The difficulty of this site lies in its mixture. A binder must fill a greasy groove between helices, where only close-fitting nonpolar side chains pay their way, and also satisfy a rim of charged and polar groups and exposed backbone. The target is PqqD, the coenzyme PQQ synthesis protein D from Zhihengliuella, a small protein that carries the precursor peptide during synthesis of the cofactor PQQ. The binder is a nanobody, a single antibody domain that reaches its target mostly through three loops, CDR1 to CDR3. Every structure and every effect on binding described here was inferred by computation, not observed in an experiment.

Target sequence: MTAAAMERRTVWSRSENVAEVPSPDEGRYAVLPLGPGQEVPLILAGTGAAVWEEVAAGGTTEALVERLAARYDVAPEAIFGQVCAFLDELAGRHLISGVSHND

Starting nanobody sequence: EVQLQESGGGLVQAGGSLRLSCAASGRTSSIIDSGWFRQAPGKEREFVAEISRSGGNTYYADSVKGRFTISRDNAKNTVYLQMNSLKPEDTAVYYCAADDGYGFSWTYWGQGTQVTVSS

Predicted complex (target, then binder):
């Protein structure tokens, strides 16, 4: 599970069954996977909200990291590891899904 | 391990100006984004402005666009909020915040500085 985002060619998208409530004017999102099980909504703010927005635009791990790096004026390699870890966390919560190059 | 300290709050008449400062200390090289938030009594804390580490990217809440300017001085590890054309509805406690990219949220917060705009 945690290795999928570190594959640079994994393609990410938001899961289809996710409730989303954007907060006006703040770039924040409350998100909740819909389906069996009880979950509390996750609040995405700051860089977490930015990741959520970039997943909606889609693309590979590499593309997402490059767009995030440009947004924050940092080198992509400086944020690659932590962005991958966060993508894996969101996937583990069923908020996003990745399709690996092995498929 | 980043500490943030706001200063510059106070009482000002409507139409006036005020400049807030946020000094950062500790592992400041890890910060990738800095921002200002505010909270009026009985209301949720709301976003005001943010600035990237280089200063190249800025974003503002609609309610303050054209009146407030965020800026930074990296040599001093300080972020500023210049507030012009102040209105009574700008009255709030203003909080400085920082995002280091590891917490995937606004991880560090100052204690706040009161801004009061009298009519």
């Amino acid at each position: 599970m945690t290795a999928a985002a570190m594959e640079r060619r994994t393609v990410w998208s938001r899961s289809e069954n996710v409730a989303e409530v954007p907060s006006p004017d703040e770039g924040r999102y409350a998100v909740l996977p819909l389906g069996p099980g009880q979950e509390v909504p996750l609040i995405l703010a700051g860089t977490g909200a930015a990741v959520w927005e970039e997943v909606a635009a889609g693309g590979t791990t590499e593309a997402l990291v490059e767009r995030l790096a440009a947004r924050y004026d940092v080198a992509p390699e400086a944020i690659f590891g932590q962005v991958c870890a966060f993508l894996d966390e969101l996937a583990g919560r069923h908020l996003i899904s990745g399709v690996s190059h092995n498929d | 391990e980043v500490q943030l300290q706001e200063s510059g709050g106070g009482l000002v008449q409507a139409g006036g100006s005020l400049r807030l400062s946020c000094a950062a200390s500790g592992r400041t090289s890890s910060i990738i984004d800095s921002g200002w938030f505010r909270q009026a009594p009985g209301k949720e804390r709301e976003f005001v402005a943010e600035i990237s580490r280089s200063g190249g990217n800025t974003y503002y809440a609609d309610s303050v666009k054209g009146r407030f300017t965020i800026s930074r001085d990296n040599a001093k590890n300080t972020v500023y909020l210049q507030m012009n054309s102040l209105k009574p509805e700008d009255t709030a406690v203003y909080y400085c915040a920082a995002d280091d990219g590891y917490g995937f949220s606004w991880t560090y917060w100052g204690q706040g500085t009161q801004v009061t705009v009298s009519s």

Residues are numbered sequentially along each chain shown, not by an antibody scheme. On the target, Val51, Leu68, Ile79, Val83, Phe86 and Leu90 supplied much of the greasy surface. Asp25, Glu26, Arg28, Asp73, Glu89 and Arg93 supplied charge around it.

In the starting model, the binder's CDR3 did most of the work. Phe104 lay against target Thr47, Gly48, Val51, Gln82, Val83 and Phe86, while Tyr102 met only Gln82. Asp99 hydrogen-bonded to Thr47, and Trp106 covered Ala45 and Gly46. From CDR2, Ser54 hydrogen-bonded to Asp73, and the side chain of Asn57 reached the backbone of Arg71. This was the first working design.

## Trial 1: Gly101, Tyr102 and Phe104

The mutant combined Gly101→Tyr, Tyr102→Ser and Phe104→Tyr, all in CDR3. It was predicted to be a much looser binder than the working design, which stayed as it was.

Before the change, Gly101 lightly touched target Thr47 and Gln82, Tyr102 rested on Gln82, and Phe104 filled the groove. With all three replaced, the model no longer settled on a reliable placement, so the new side chains had no contacts worth reading. One plausible factor was the hydroxyl that Phe104→Tyr brought to a largely nonpolar surface, but the three effects could not be separated.

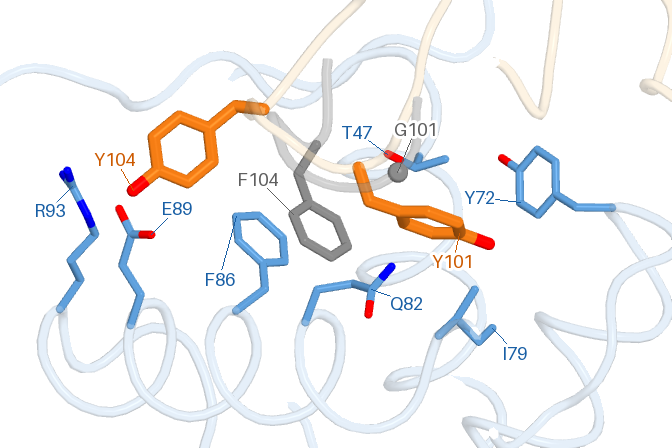
Phe104→Tyr and Gly101→Tyr, laid onto the earlier pose, with the old side chains gray, the new ones orange and target residues including Thr47, Gln82 and Phe86 blue. Only one of the repeated predictions is pictured each time, with dashes for its possible hydrogen bonds; some don't hold up in repeat predictions, and the text doesn't count them.

## Trial 2: Ser54, Asp100 and Tyr102

The substitutions were Ser54→Lys in CDR2 with Asp100→Glu and Tyr102→Phe in CDR3. The complex between PqqD and this mutant was modelled to bind more tightly than the working design, and all three changes were carried forward.

The largest rearrangement was at 102. Tyr102 had met only target Gln82, whereas Phe102 reached Thr47, Val51, Leu68, Tyr72, Ile79, Gln82, Val83 and Phe86. Phe104 moved off Thr47 and Gly48 and gained Leu44, and Gly103 took over the backbone pairing with Gly48. Lys54 gave up the hydrogen bond to Asp73 but stayed against it, with a charge opposite to the aspartate's. Glu100 only grazed Gln82. Losing a polar hydroxyl probably suited residue 102 to the greasy groove, although the gain belonged to the three substitutions together.

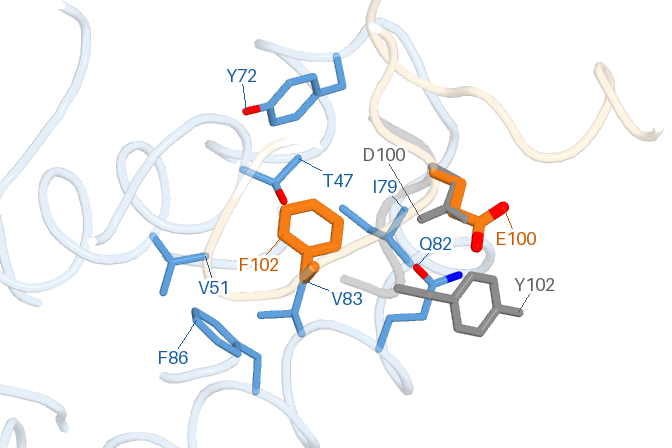
Tyr102→Phe and Asp100→Glu, with the old binder laid onto the new pose, near target Thr47, Val51, Ile79, Gln82, Val83 and Phe86.

## Trial 3: Ser52, Gly55 and Asn57

This mutant carried Ser52→Ile, Gly55→Leu and Asn57→Tyr, all in CDR2. The computed binding call was strongly weakened relative to the working design, and none was kept.

Ser52 had touched target Tyr72, and Ile52 touched both Tyr72 and Arg71. Position 55 had no steady contact before or after. Asn57 had used its side chain to hydrogen-bond to the backbone of Ala70 and Arg71, while Tyr57 merely brushed Arg71. Phe102 also lost Phe86. The missing asparagine hydrogen bonds may have cost more than the extra nonpolar surface returned, but no single substitution could be blamed.

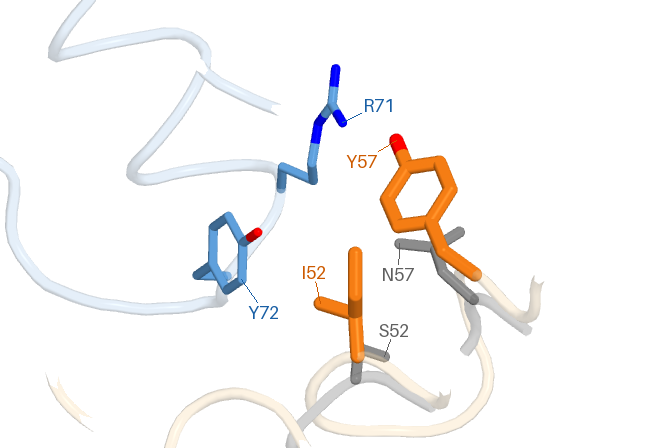
Ser52→Ile and Asn57→Tyr, with the old binder laid onto the new pose, beside target Arg71 and Tyr72.

## Trial 4: Tyr59, Gly101 and Phe104

Here Tyr59→Ser in CDR2 was joined by Gly101→Arg and Phe104→Val in CDR3. The mutant was expected to be a looser binder than the working design, which was retained.

Phe104 had spread over target Leu44, Phe86, Glu89, Leu90 and Arg93. Val104 kept Phe86 and the backbone pairing with Ala45 and picked up Leu42, but lost the other four side-chain contacts. Ser59 gave up a faint touch on Arg71. Arg101 kept its backbone hydrogen bond to Thr47, with no new contact from its long side chain. Valine is smaller than phenylalanine and not aromatic, so it probably covered this surface less well, though the other two changes may have contributed.

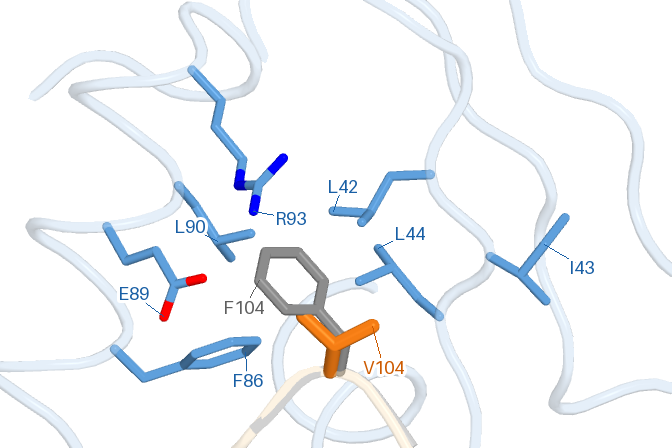
Phe104→Val among target Leu42, Leu44, Phe86, Glu89, Leu90 and Arg93.

## Trial 5: Lys54, Phe102 and Ser105

The substitutions were Lys54→Ser, Phe102→Tyr and Ser105→Gly, the first two restoring starting residues. The complex between PqqD and this mutant was predicted to bind much less tightly than the working design, so nothing was adopted.

The working design had Lys54 against target Asp73, Phe102 deep among the groove residues and Ser105 just touching Ala45. The mutant gave no dependable arrangement from which to judge the replacements. Returning a hydroxyl to residue 102 may have hurt in such nonpolar surroundings, but lysine's charge was lost in the same step.

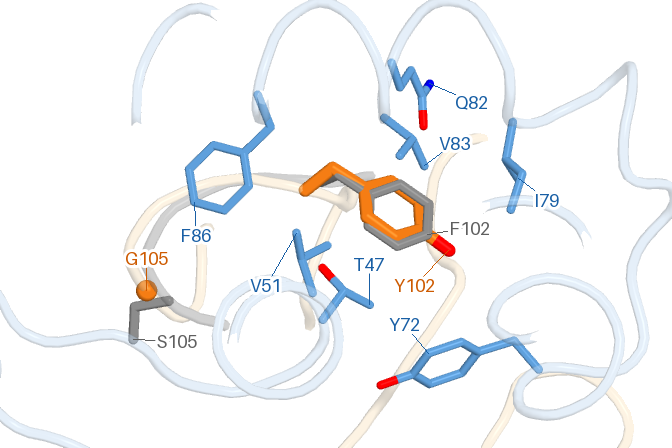
Phe102→Tyr and Ser105→Gly, shown with target Thr47, Val51, Tyr72, Ile79, Gln82, Val83 and Phe86.

## Trial 6: Ser105

Ser105→Asp was made alone, near the end of CDR3. The modelled binding call was improved relative to the working design, and Asp105 was carried forward.

The new side chain explained little directly: like Ser105, Asp105 only skimmed target Ala45. The differences lay elsewhere. Phe47, in the framework, gained a backbone hydrogen bond to Asp25, and Phe102 took over from Gly101 the backbone hydrogen bond to Thr47. Against that, Ile32 lost Tyr72 and Phe102 lost Phe86. The substitution was isolated, so the predicted gain was its own, but the contacts did not reveal a clear cause.

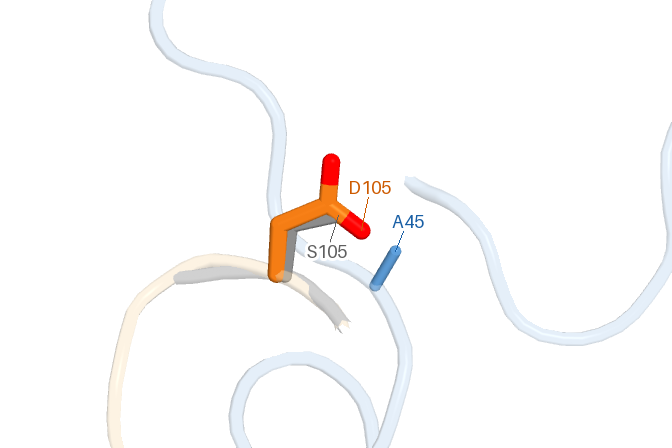
Ser105→Asp beside target Ala45.

## Trial 7: Gly101

The single substitution was Gly101→Asn. This mutant was predicted to bind more loosely than the working design, so glycine stayed.

Gly101 had lightly touched target Thr47 and Gln82. Asn101 formed a backbone hydrogen bond to Thr47, and so did Gly103, while Phe102 lost its own. Phe102 regained Phe86 and Ile32 regained Tyr72, but Phe47 lost its link to Asp25. This exchange did not look like a plain loss, so the contacts alone did not explain the result. Perhaps the loop tolerated a side chain poorly where glycine had none.

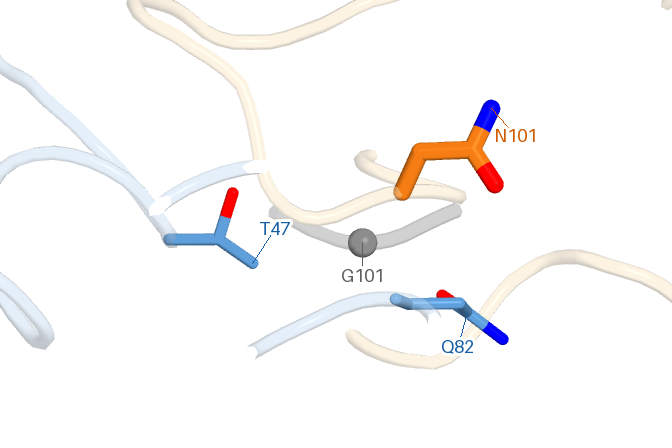
Gly101→Asn near target Thr47 and Gln82.

## Trial 8: Gly101, Gly103 and Asp105

Gly101→Ser, Gly103→Ser and Asp105→Ser were combined in CDR3, the last undoing the aspartate adopted earlier. The complex between PqqD and this mutant was computed to bind much less tightly than the working design, which did not change.

Ser101 and Ser103 both made backbone hydrogen bonds to target Thr47, and Ser103 kept the pairing with Gly48. Ser105 still only grazed Ala45. Phe102 recovered Phe86, but its backbone bond to Thr47 went, as did that of Phe47 to Asp25. Most local contacts survived, so they did not account for so large a predicted loss. Removing Asp105's negative charge may have contributed, alongside the two glycine replacements.

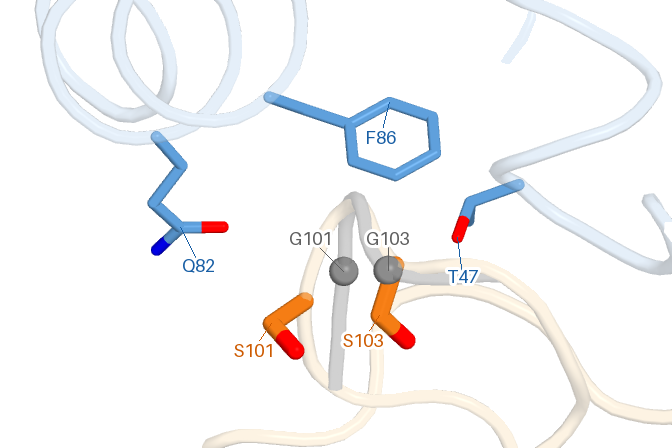
Gly103→Ser and Gly101→Ser, with target Thr47, Gln82 and Phe86.

## Trial 9: Phe102

Only Phe102→Tyr was introduced. Its predicted binding call was weakened relative to the working design, and phenylalanine remained.

Tyr102 kept the backbone hydrogen bond to target Thr47 and still touched Thr47, Val51, Ile79, Gln82 and Val83, but Leu68 and Tyr72 dropped away. At the edge, the binder's Glu44 lost its salt bridge with Arg28 and ended up near Glu26, a like charge. This mutant isolated the hydroxyl: adding that polar group to a mostly nonpolar pocket was probably unfavorable.

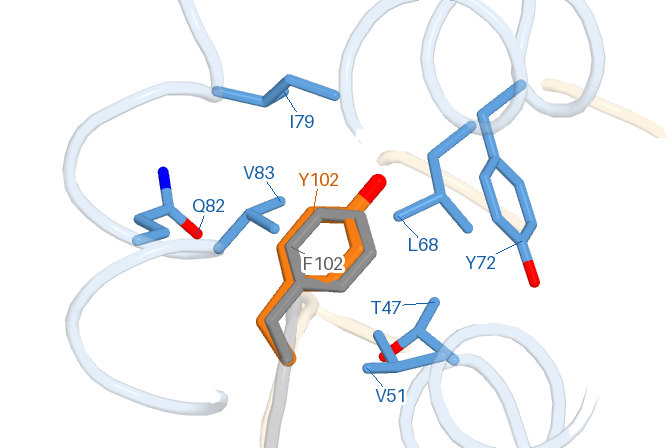
Phe102→Tyr among target Thr47, Val51, Leu68, Tyr72, Ile79, Gln82 and Val83.

## Trial 10: Tyr59, Glu100 and Phe102

This mutant combined Tyr59→Ile, Glu100→Asp and Phe102→Leu. It was modelled as a much looser binder than the working design, and all three changes were dropped.

Phe102 had reached seven target residues, from Thr47 across to Val83; Leu102 touched only Gln82 and lost the backbone hydrogen bond to Thr47. Asp100 lost the backbone hydrogen bond that Glu100 had made to Gln82. Ile59, like Tyr59, barely met Arg71. Leucine is greasy but smaller and not aromatic, so it probably filled the groove less completely, although the other substitutions left its share uncertain.

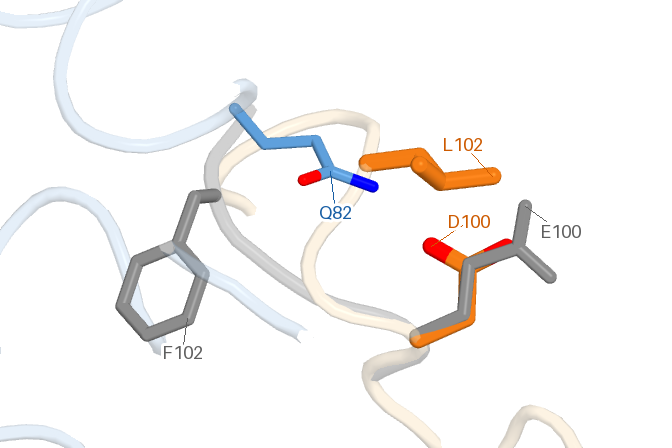
Phe102→Leu and Glu100→Asp, with the old binder laid onto the new pose, near target Gln82.

## Trial 11: Gly103

Gly103→Ile was the sole substitution. The complex between PqqD and the mutant was expected to bind much less tightly than the working design, and glycine was retained.

Ile103 preserved the backbone pairing with target Gly48, so that bond was not what failed. The visible losses were at the edge: Glu44's salt bridge with Arg28 and Phe47's backbone hydrogen bond to Asp25. A bulky, greasy side chain in place of none may have fitted poorly here, but the contacts showed no direct clash to confirm it.

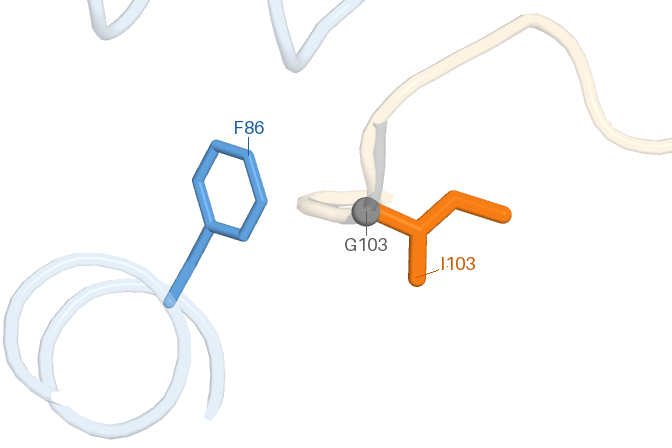
Gly103→Ile near target Phe86.

## Trial 12: Lys54, Phe102 and Gly103

Lys54→Arg, Phe102→Trp and Gly103→Pro were made together. The computed binding call was severely weakened relative to the working design, which stood.

The previous residues had touched target Asp73, filled the groove and paired with the backbone of Gly48, respectively. The mutant had no trustworthy placement, so the fate of those contacts was unclear. Proline stiffens the backbone and may have upset the loop, but tryptophan's greater size was introduced at the same time.

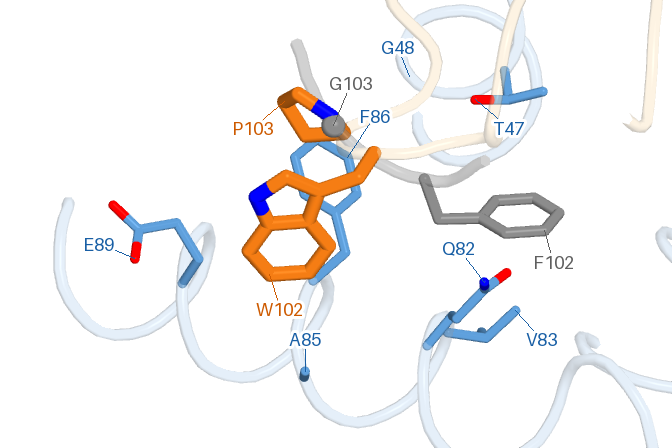
Phe102→Trp and Gly103→Pro, laid onto the earlier pose, with target residues including Thr47, Gly48, Gln82, Val83 and Phe86.

## Trial 13: Ser52

Ser52→Leu was tested alone in CDR2. The mutant was predicted to be a looser binder than the working design, so serine stayed.

Leu52 still touched target Tyr72, as Ser52 had. Nearby, however, Asn57 lost its side-chain hydrogen bonds to the backbone of Ala70 and Arg71. Phe47 exchanged its backbone bond to Asp25 for contact with Glu26, and the binder's Glu46 came near that same like charge. The larger leucine probably disturbed its surroundings without earning a new contact of its own.

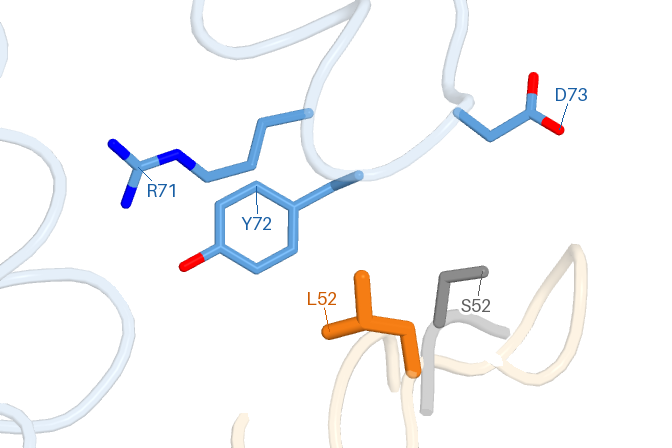
Ser52→Leu beside target Arg71, Tyr72 and Asp73.

## Trial 14: Lys54, Gly103 and Trp106

The combination was Lys54→Arg, Gly103→Pro and Trp106→Leu. The complex between PqqD and this mutant was modelled to bind much less tightly than the working design, and no change was kept.

Trp106 had covered target Ala45 and Gly46, Lys54 had met Asp73, and Gly103 had paired with Gly48. The predicted arrangement was too uncertain to show what replaced them. Leucine offers less surface than tryptophan, a possible cost, but it could not be separated from proline's stiffness or the change at 54.

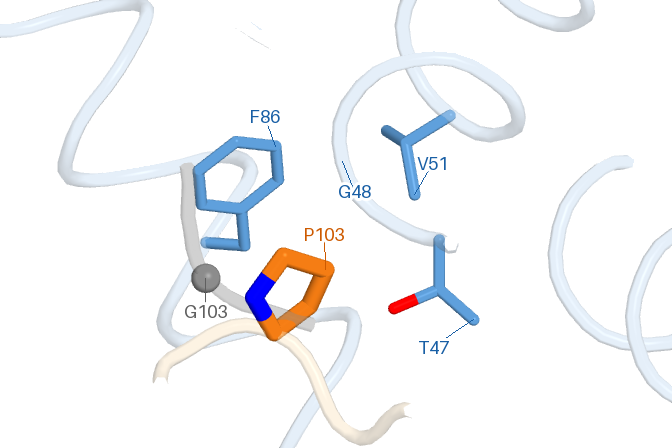
Gly103→Pro near target Thr47, Gly48, Val51 and Phe86.

## Trial 15: Phe102, Phe104 and Asp105

Phe102→His, Phe104→Pro and Asp105→Phe altered CDR3 together. The predicted binding call was greatly weakened relative to the working design, which was left intact.

Two aromatic anchors were removed at once: Phe102 from the groove, and Phe104 from target Leu44, Phe86, Glu89, Leu90 and Arg93. No reliable pose emerged. Histidine is more polar than phenylalanine and probably suited the groove less, but all three positions had changed.

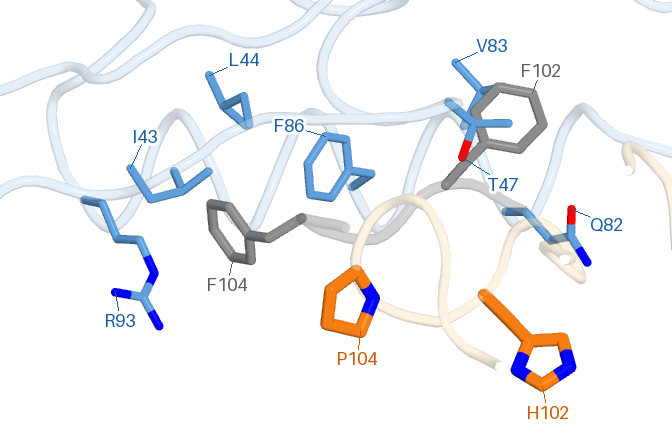
Phe102→His and Phe104→Pro, laid onto the earlier pose, with target residues including Leu44, Thr47, Val83, Phe86 and Arg93.

## Trial 16: Glu50, Ser52 and Phe102

This mutant held Glu50→Asp and Ser52→Lys in CDR2 with Phe102→Tyr in CDR3. It was computed to be a much looser binder than the working design, so the earlier residues remained.

Glu50 had brushed target Tyr72, Ser52 had rested on it, and Phe102 had occupied the groove. The new model left their replacements without a dependable position. The tyrosine hydroxyl was again a likely burden, though the CDR2 changes may have added to it.

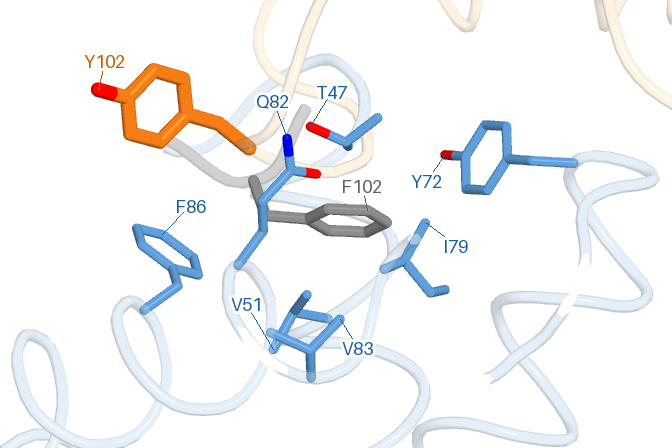
Phe102→Tyr, laid onto the earlier pose, with target Thr47, Val51, Tyr72, Ile79, Gln82, Val83 and Phe86.

## Trial 17: Ser52, Lys54 and Phe102

Ser52→Asn, Lys54→Val and Phe102→Thr were combined. The complex between PqqD and this mutant was predicted to bind much less tightly than the working design, and none was adopted.

Lys54 had lain against target Asp73 and Phe102 against the groove, but neither replacement could be placed with confidence. Threonine is much smaller than phenylalanine and more polar, which probably left the groove underfilled. Valine also removed the positive charge near Asp73, so the blame remained shared.

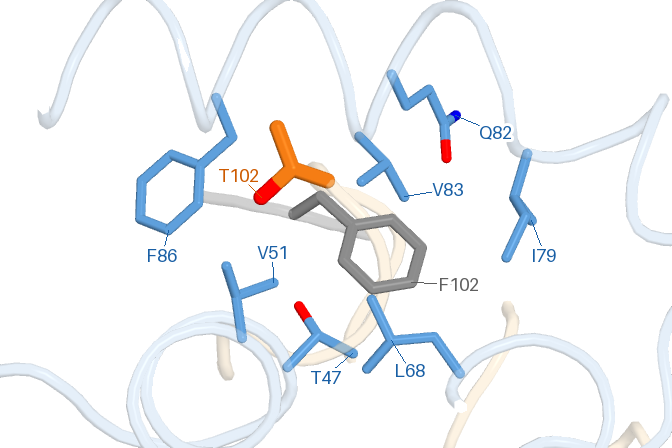
Phe102→Thr, laid onto the earlier pose, with target Thr47, Val51, Leu68, Ile79, Gln82, Val83 and Phe86.

## Trial 18: Gly103

Gly103→Thr was made alone. The modelled binding call was essentially unchanged relative to the working design, and the substitution was not carried forward.

Thr103 kept the backbone pairing with target Gly48, while Glu44 lost its salt bridge with Arg28. Threonine is smaller and more polar than isoleucine, which may be why this position tolerated it better.

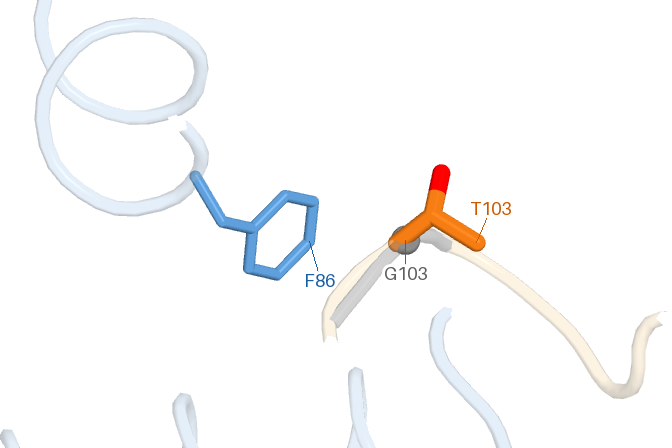
Gly103→Thr near target Phe86.

## What this target wants from a binder

The best design overall was the one reached with Ser105→Asp. It carried Lys54, Glu100, Phe102 and Asp105, and was predicted to bind far more tightly than the starting nanobody.

Final nanobody sequence: EVQLQESGGGLVQAGGSLRLSCAASGRTSSIIDSGWFRQAPGKEREFVAEISRKGGNTYYADSVKGRFTISRDNAKNTVYLQMNSLKPEDTAVYYCAADEGFGFDWTYWGQGTQVTVSS

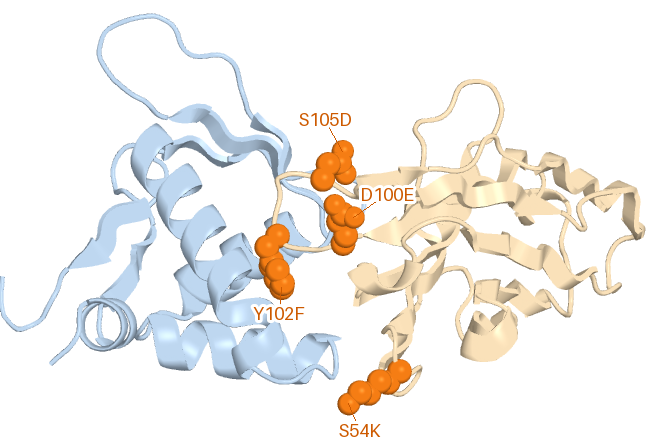
The whole final complex, with the target pale blue, the binder pale orange and the side chains that differ from the start as orange spheres.

The predictions favored a CDR3 with two aromatic anchors. Position 102 called for phenylalanine in the groove lined by target Val51, Leu68, Ile79 and Val83. Tyrosine alone weakened predicted binding, and leucine, tryptophan, histidine and threonine all appeared in losing combinations. Position 104 also favored phenylalanine, against Leu44, Phe86 and Leu90; tyrosine, valine and proline fared badly there, though never alone.

Between and beside these anchors, small residues were the safer choice. Asparagine alone was unfavorable at 101. At 103, threonine was neutral and isoleucine strongly unfavorable, while proline appeared only in failing combinations. Asp105 helped on its own, for reasons the contacts did not settle.

Around the rim, polarity and charge mattered more. Lys54 suited the neighborhood of Asp73, although its separate contribution was never isolated. Ser52 was preferable to leucine, and Asn57 was worth keeping for its hydrogen bonds to the backbone of Ala70 and Arg71, with the caution that its replacement was tested only in company. Asp99, at Thr47, and Trp106, over Ala45 and Gly46, completed the modelled interface; Asp99 was never varied, and Trp106 only alongside other changes. The predictions therefore advise against polar groups in the groove, bulk at the glycines, and greasy additions to CDR2 that disturb its hydrogen bonds.